The target is an inhibitor of apoptosis domain-containing protein from the parasitic worm Wuchereria bancrofti. Its site is mostly helical and rich in leucine and phenylalanine, with some arginines alongside.

Target sequence: MLITLLIAFYLRFYGLFHSVEKLKRYHKDYQNMAAIVDLLNWDAYTEHIFCSNRLKSFTKNAWPHQQSVNLSPEKMAKAGFFFDPDDDNIDGVSCPFCLKSLTGWEDSDDPLVEHAKRKDICYFARLDKDEKEWTVEDFLRLLAQRRASMMV

Starting binder: MTEEEKEALMLEFLAYAISVIKNFEEFIKQQPGLDEEKKRREAEELMDFLEKNFKELLEVIDNN

Predicted starting complex, target first:
């Protein structure tokens, strides 16, 4: 499906690329689908868009709160976080959509409540919808949120 | 906008569109109860969305 969709995208936008004179040199690069796919690999956090991959970031690593009722890997991933520690923040997590990082978790915290504080700037927090129930519109708006956050 | 800024916006949109397409493949795999007709309809909706956003970007570029 990926290659078919990339070809369909190219065919739909082919004439539009040619109308922009300054992009003519890049046109050859865009005809190389392998090089186009490599442009996506510079984004290290794209896999975390999906809950199962966020979950793996906790269960496959040294998440300090593995045994917490409120901070379990399952609850952290469902709340929209992936494990993203550094030397100073051993329980650091991040949202792949709004790019917010949080640390200093306590067992009484509710990760969904903490993320919901960002409803005004994070579409994942505002949407508050089970991933299996996402419409294609929900999916597109979530990725548009990520794009907007990365452009800041 | 400078011509370099216009170029950067076009390249950023291409990277975004490819990321959307790549992640759509995973999105569609996790959707319960989708048959091939529904998958094609959602893929078409995705392409229409990207086309609309690209045309909007071109208008911004052409008006600056």
């Amino acid at each position: 499906m990926l290659i078919t969709l990339l070809i369909a995208f190219y065919l739909r936008f082919y004439g539009l690329f040619h109308s922009v004179e300054k992009l003519k040199r890049y046109h050859k690069d865009y005809q190389n689908m392998a090089a186009i796919v490599d442009l996506l690999n510079w984004d290290a956090y794209t896999e975390h868009i999906f809950c199962s991959n966020r979950l793996k970031s906790f269960t496959k690593n040294a998440w300090p709160h593995q045994q917490s009722v409120n901070l379990s890997p399952e609850k952290m991933a469902k709340a929209g976080f992936f494990f993203d520690p550094d030397d100073d923040n051993i329980d650091g997590v991040s949202c792949p959509f709004c790019l917010k990082s949080l640390t200093g978790w306590e067992d009484s915290d509710d990760p969904l409540v903490e993320h919901a504080k960002r409803k005004d700037i994070c579409y994942f927090a505002r949407l508050d919808k089970d991933e299996k129930e996402w419409t294609v519109e929900d999916f597109l708006r979530l990725l548009a949120q990520r794009r907007a956050s990365m452009m800041v | 906008m400078t011509e370099e800024e216009k170029e950067a916006l076009m390249l950023e949109f291409l990277a975004y569109a490819i990321s959307v397409i790549k992640n759509f493949e995973e999105f569609i795999k996790q959707q319960p109860g989708l048959d091939e007709e529904k998958k094609r309809r959602e893929a078409e909706e995705l392409m229409d969305f990207l086309e609309k956003n690209f045309k909007e970007l071109l208008e911004v570029i052409d008006n600056n």

All structures and binding effects here are computed predictions rather than experimental measurements. The 64-residue minibinder lays two helices across the site, covering hydrophobic target residues such as Phe9 and Phe139 and forming salt bridges to target Arg12 and Arg147. Every change is in the binder, and each variant is built on, and compared with, the best design so far.

## Variant 1: positions 7 and 47

Changing glutamate 7 to arginine and methionine 47 to phenylalanine is predicted to destabilize the complex greatly. Beforehand, binder Glu7 touches target Tyr26, and binder Met47 sits among target Leu5, Ala8, Phe9 and Arg12. A rigid ring may not fit there, but the variant cannot be placed reliably, so the cause is uncertain.

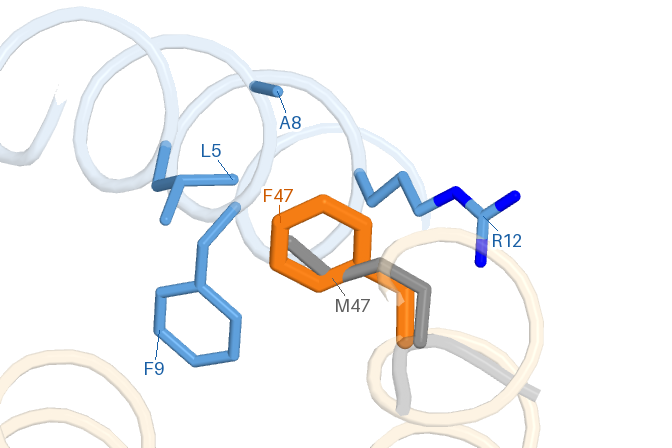
Methionine 47 to phenylalanine near target Phe9 and Arg12, with the old side chain gray, the new one orange and target residues blue. The close-ups each come from a single predicted structure, whose polar contacts are dashed; some don't hold up in repeat predictions, and the text doesn't count them.

## Variant 2: positions 23 and 25

Together, asparagine 23 to leucine and glutamate 25 to alanine are predicted to stabilize the complex. Binder Leu23 keeps the asparagine's contacts with target Phe50 and Phe139 and adds target Thr46, Ile49 and Leu143, plausibly a better match for this greasy patch. Binder Ala25 still touches target Leu2 but gives up hydrogen bonds to the target backbone. Either change could be responsible, and both are carried forward.

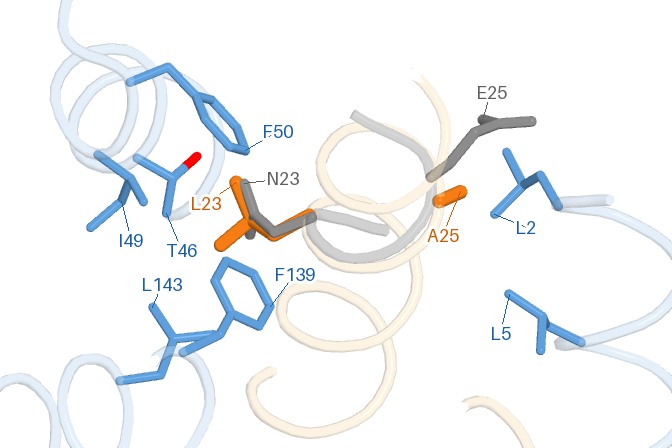
Asparagine 23 to leucine and glutamate 25 to alanine, with target Leu2, Phe50 and Phe139.

## Variant 3: positions 27 and 49

Phenylalanine 27 to asparagine plus phenylalanine 49 to valine is predicted to destabilize the complex severely. Binder Phe27 normally nestles among target Phe50, Trp134, Val136 and Phe139, while binder Phe49 covers target Leu140. Removing both rings probably costs hydrophobic burial, though no dependable arrangement emerges to confirm it.

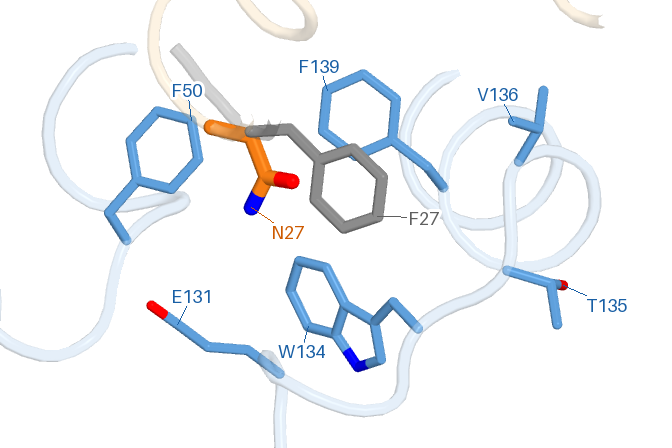
Phenylalanine 27 to asparagine, with target Phe50, Trp134 and Phe139.

## Variant 4: positions 49 and 58

With phenylalanine 49 to tryptophan and leucine 58 to lysine, predicted stability is about the same. The larger ring stays on target Leu140 and reaches target Ala144, without evident benefit. Binder position 58 has no lasting target contact before or after. Neither change is kept.

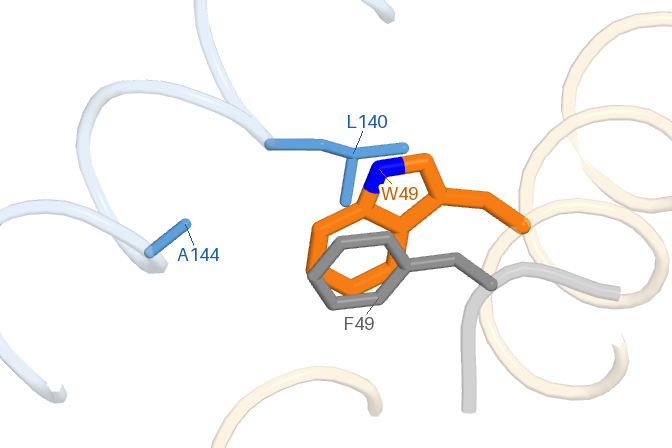
Phenylalanine 49 to tryptophan, with target Leu140 and Ala144.

## Variant 5: positions 3 and 44

Glutamate 3 to aspartate and glutamate 44 to aspartate leave predicted stability essentially unchanged, and are not kept. Binder residue 3 moves from grazing target Lys22 to touching target Leu23. Binder residue 44 loses its salt bridge to target Arg12, perhaps cheaply because binder Asp48 and Glu51 can also pair with that arginine.

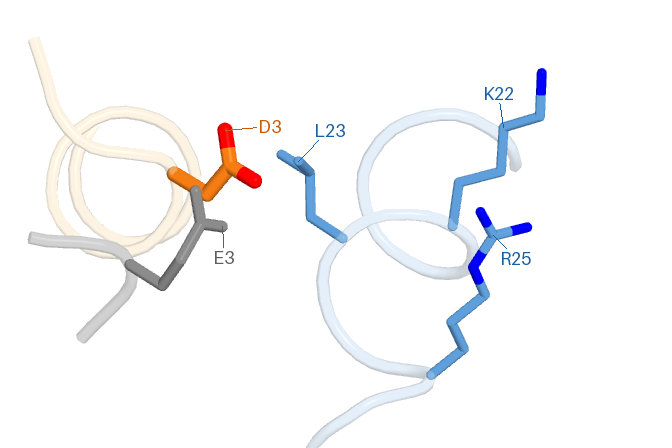
Glutamate 3 to aspartate, with target Lys22, Leu23 and Arg25.

## Variant 6: positions 39 and 47

Changing lysine 39 to glutamate and methionine 47 to leucine has little predicted effect. Binder residue 39 touches target Met1 with either charge. Binder Leu47 loses target Leu5 but retains target Ala8, Phe9 and Arg12, suggesting that a similarly sized aliphatic side chain suffices. The best design so far stands.

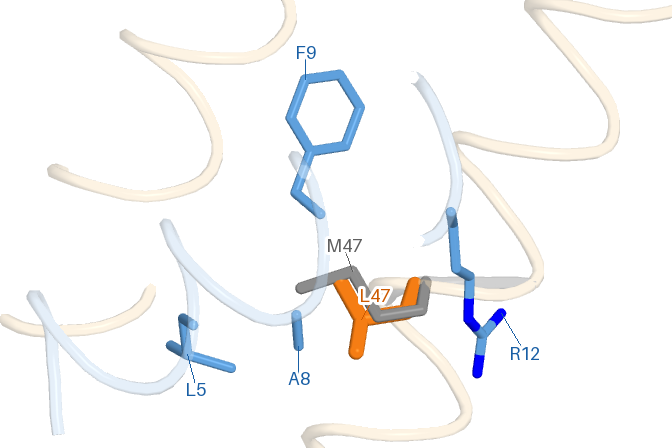
Methionine 47 to leucine, with target Leu5, Ala8, Phe9 and Arg12.

## Variant 7: positions 13 and 23

Phenylalanine 13 to glutamine with leucine 23 to isoleucine is predicted to destabilize the complex strongly. Binder residue 13 trades aromatic contact with the target's own Phe13 for a hydrogen bond to target Arg147, which loses its salt bridge to binder Glu12. Binder Ile23 exchanges target Leu143 for target Trp42. The hydrogen bond apparently cannot repay these losses.

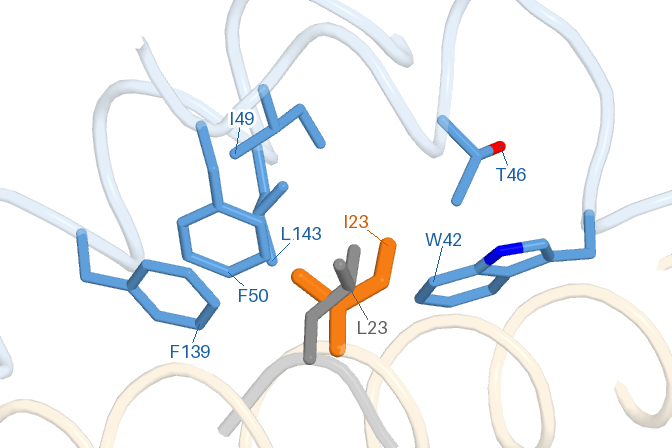
Leucine 23 to isoleucine, with target Trp42, Phe50 and Leu143.

## Variant 8: positions 23 and 42

Leucine 23 to threonine and glutamate 42 to glutamine are predicted to destabilize the complex. Binder Thr23 no longer reaches target Thr46, whereas binder residue 42 stays against target Val136. The shorter, more polar threonine is the likelier cause, though it is not tested alone.

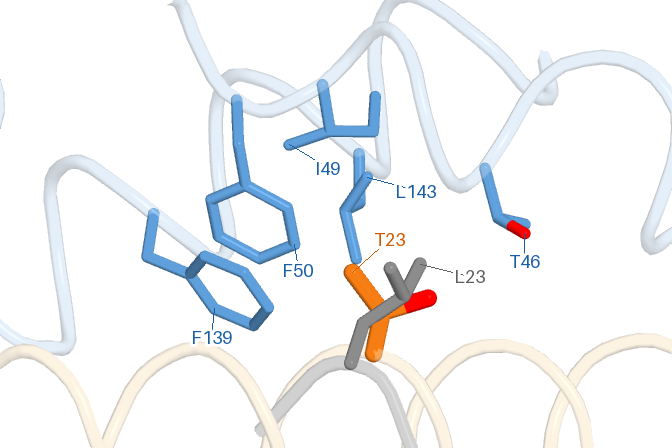
Leucine 23 to threonine, with target Thr46, Ile49 and Phe50.

## Variant 9: positions 23 and 50

Pairing leucine 23 to isoleucine with leucine 50 to glutamine is predicted to destabilize the complex. Here binder Ile23 keeps all of the leucine's neighbors. Binder Gln50 holds target Phe9 but loses target Phe13, and a polar amide probably suits this aromatic surface poorly.

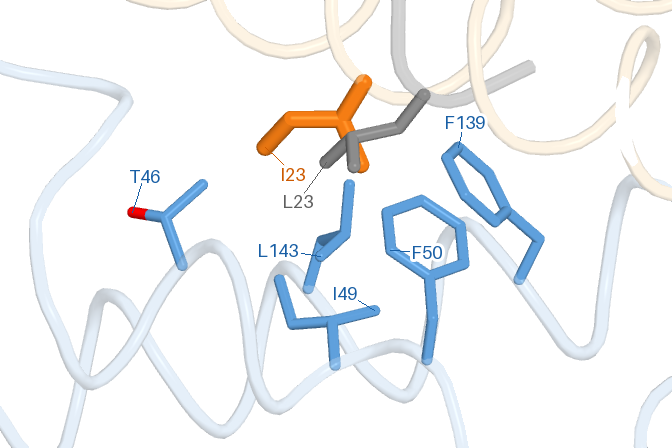
Leucine 23 to isoleucine, with target Ile49, Phe139 and Leu143.

## Variant 10: positions 13 and 16

Phenylalanine 13 to aspartate and tyrosine 16 to phenylalanine are predicted to destabilize the complex greatly. Binder Asp13 leaves target Phe13 and takes over target Arg147 from binder Glu12, so a ring is lost merely to swap salt bridges. Binder Phe16 adds target Leu143, but the binder shifts, and its Ile21 and Phe24 lose target Leu5.

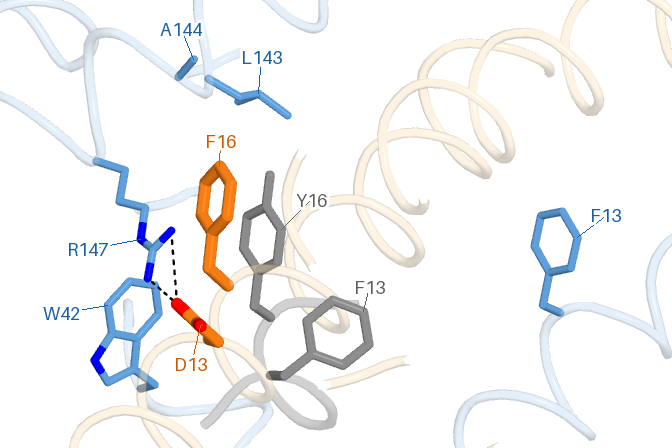
Phenylalanine 13 to aspartate and tyrosine 16 to phenylalanine, with target Phe13, Trp42 and Arg147.

## Variant 11: positions 7 and 15

Changing glutamate 7 to valine and alanine 15 to glutamate is predicted to destabilize the complex. Binder residue 7 goes from brushing target Tyr26 to contacting target Leu23, and binder residue 15 moves from target Val37 to target Leu40. Putting a charge against that hydrophobic stretch may be the cost.

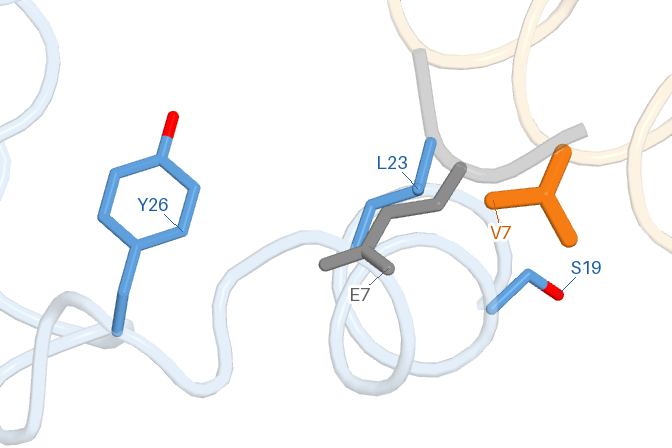
Glutamate 7 to valine, with target Leu23 and Tyr26.

## Variant 12: positions 23 and 49

Leucine 23 to asparagine with phenylalanine 49 to tyrosine leaves predicted stability about level, and neither is kept. Binder Asn23 retains only target Phe139, while binder Tyr49 stays on target Leu140. The contacts do not explain why so much lost packing is tolerated, which cautions against crediting leucine alone for variant 2.

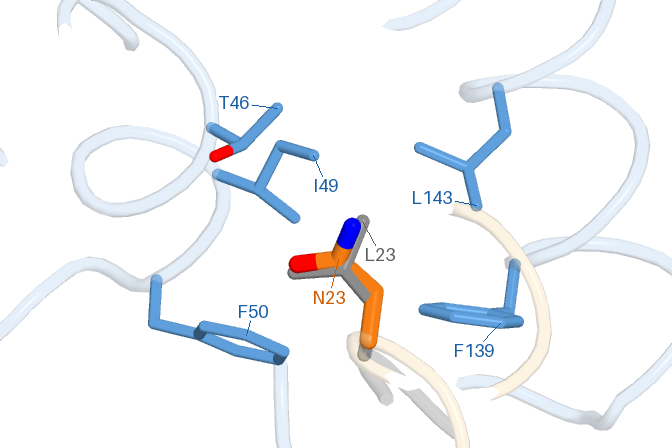
Leucine 23 to asparagine, with target Phe50, Phe139 and Leu143.

## Variant 13: positions 15 and 16

Alanine 15 to tyrosine plus tyrosine 16 to methionine is predicted to destabilize the complex sharply. Binder Tyr15 loses the alanine's contact with target Val37 and finds no steady replacement, perhaps being too bulky. Binder Met16 keeps target Arg147 but loses target Trp42.

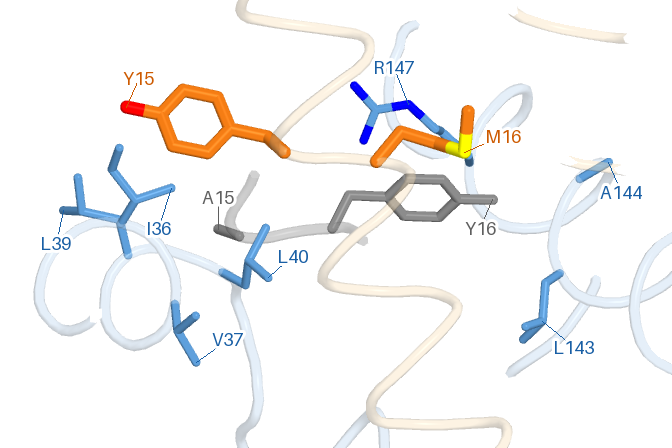
Alanine 15 to tyrosine and tyrosine 16 to methionine, with target Val37, Leu40 and Arg147.

## Variant 14: positions 24 and 51

Phenylalanine 24 to tryptophan and glutamate 51 to isoleucine are predicted to destabilize the complex severely. Binder Phe24 fits between target Leu5, Val136 and Phe139, and binder Glu51 forms a salt bridge with target Arg12. Crowding and the lost charge are both plausible causes, but the variant gives no trustworthy bound structure.

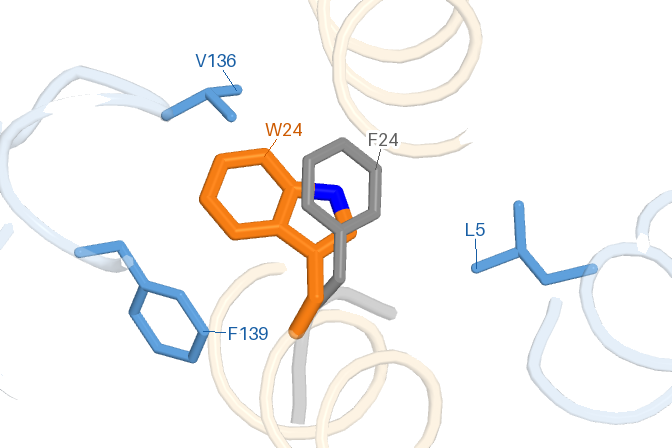
Phenylalanine 24 to tryptophan, with target Leu5, Val136 and Phe139.

## Variant 15: positions 44 and 50

Changing glutamate 44 to phenylalanine and leucine 50 to phenylalanine is predicted to destabilize the complex greatly. Binder Phe44 forfeits the salt bridge to target Arg12 and gains no stable partner. Binder Phe50 meets target Phe9 and Phe13 just as leucine does, so its bulk buys no new neighbors.

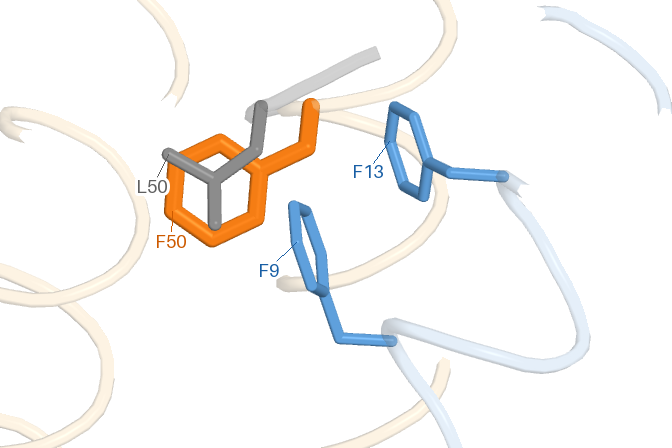
Leucine 50 to phenylalanine, with target Phe9 and Phe13.

## Variant 16: positions 30 and 49

Glutamine 30 to asparagine with phenylalanine 49 to methionine is predicted to destabilize the complex strongly. The shorter binder Asn30 loses target Phe50, while binder Met49 still touches target Leu140. Losses elsewhere, including binder Phe24 against target Phe139, suggest wider loosening.

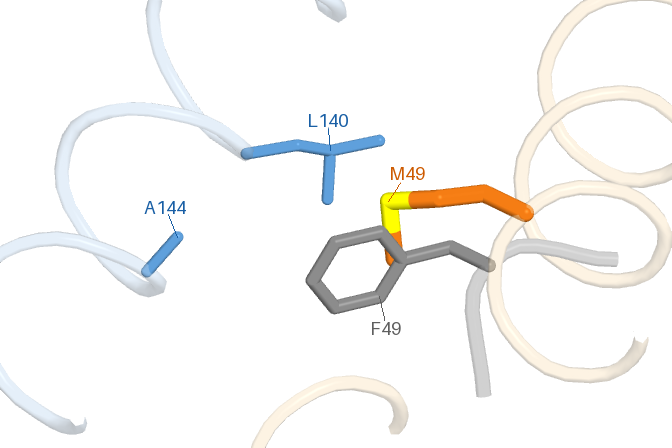
Phenylalanine 49 to methionine, with target Leu140 and Ala144.

## Variant 17: positions 42 and 46

Glutamate 42 to methionine and leucine 46 to valine are predicted to stabilize the complex. Binder Met42 replaces a charge beside target Val136 with a nonpolar chain, and binder Val46 settles onto target Leu140, which the leucine only grazes. Better hydrophobic matching is a reasonable explanation, though the two effects cannot be separated. Both changes are carried forward.

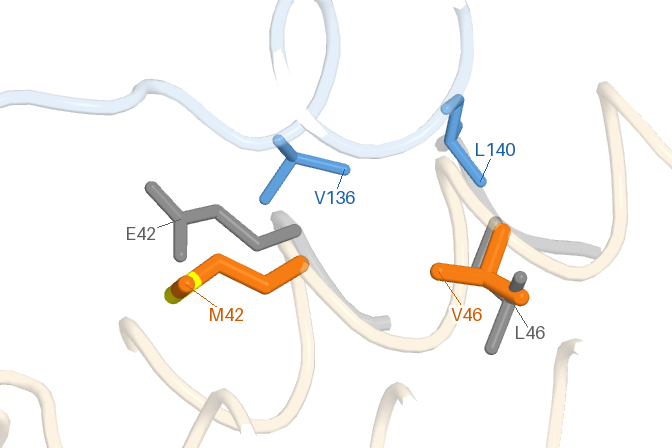
Glutamate 42 to methionine and leucine 46 to valine, with target Val136 and Leu140.

## Variant 18: positions 50 and 57

Together, leucine 50 to phenylalanine and leucine 57 to phenylalanine are predicted to destabilize the complex. Binder residue 50 touches target Phe9 either way, and binder residue 57 never engages steadily. As in variant 15, binder Leu23 loses target Ile49, hinting that a ring at binder position 50 disturbs packing elsewhere.

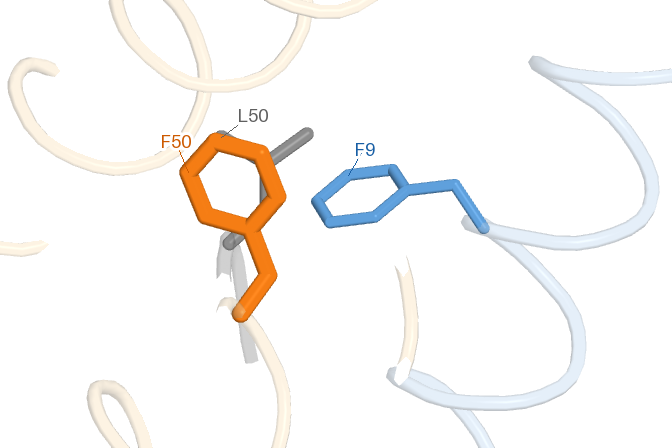
Leucine 50 to phenylalanine, with target Phe9.

## What the predictions favor

The best design overall is variant 17, predicted to form a much more stable complex than the starting binder. It carries asparagine 23 to leucine, glutamate 25 to alanine, glutamate 42 to methionine and leucine 46 to valine.

Final binder: MTEEEKEALMLEFLAYAISVIKLFAEFIKQQPGLDEEKKRRMAEEVMDFLEKNFKELLEVIDNN

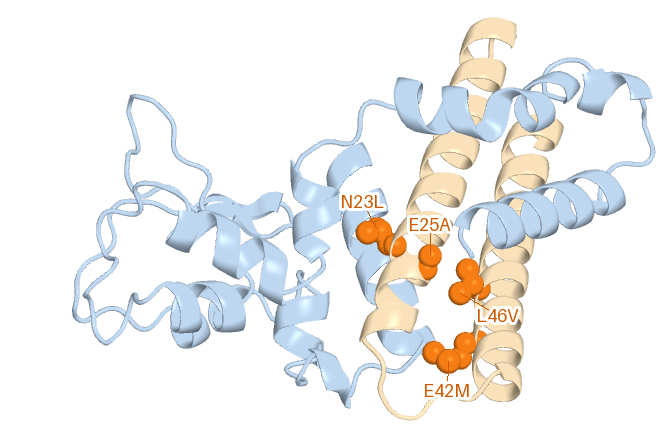
The final complex, with the target pale blue, the binder pale orange and side chains that differ from the start as orange spheres.

Because changes come in pairs, single-position preferences are inferences. On the binder's first helix, the predictions favor keeping aromatic Phe13, Tyr16, Phe24 and Phe27, a small Ala15, and Gln30. Binder Leu23 with Ala25 does well, although asparagine at 23 is tolerated alongside binder Tyr49.

On the second helix, they favor moderately sized nonpolar side chains at binder positions 42, 46, 47 and 50, facing target Val136, Leu140 and Phe9. Binder position 49 accepts phenylalanine, tyrosine or tryptophan. Acidic residues complete the interface, with binder Glu12 pairing with target Arg147, and binder Asp48 and Glu51 with target Arg12.

The predictions disfavor variants with polar replacements at binder positions 13, 27 or 50, bulkier rings at 24, 47 or 50, beta-branched residues at 23, charge or bulk at 15, or no ring at 49.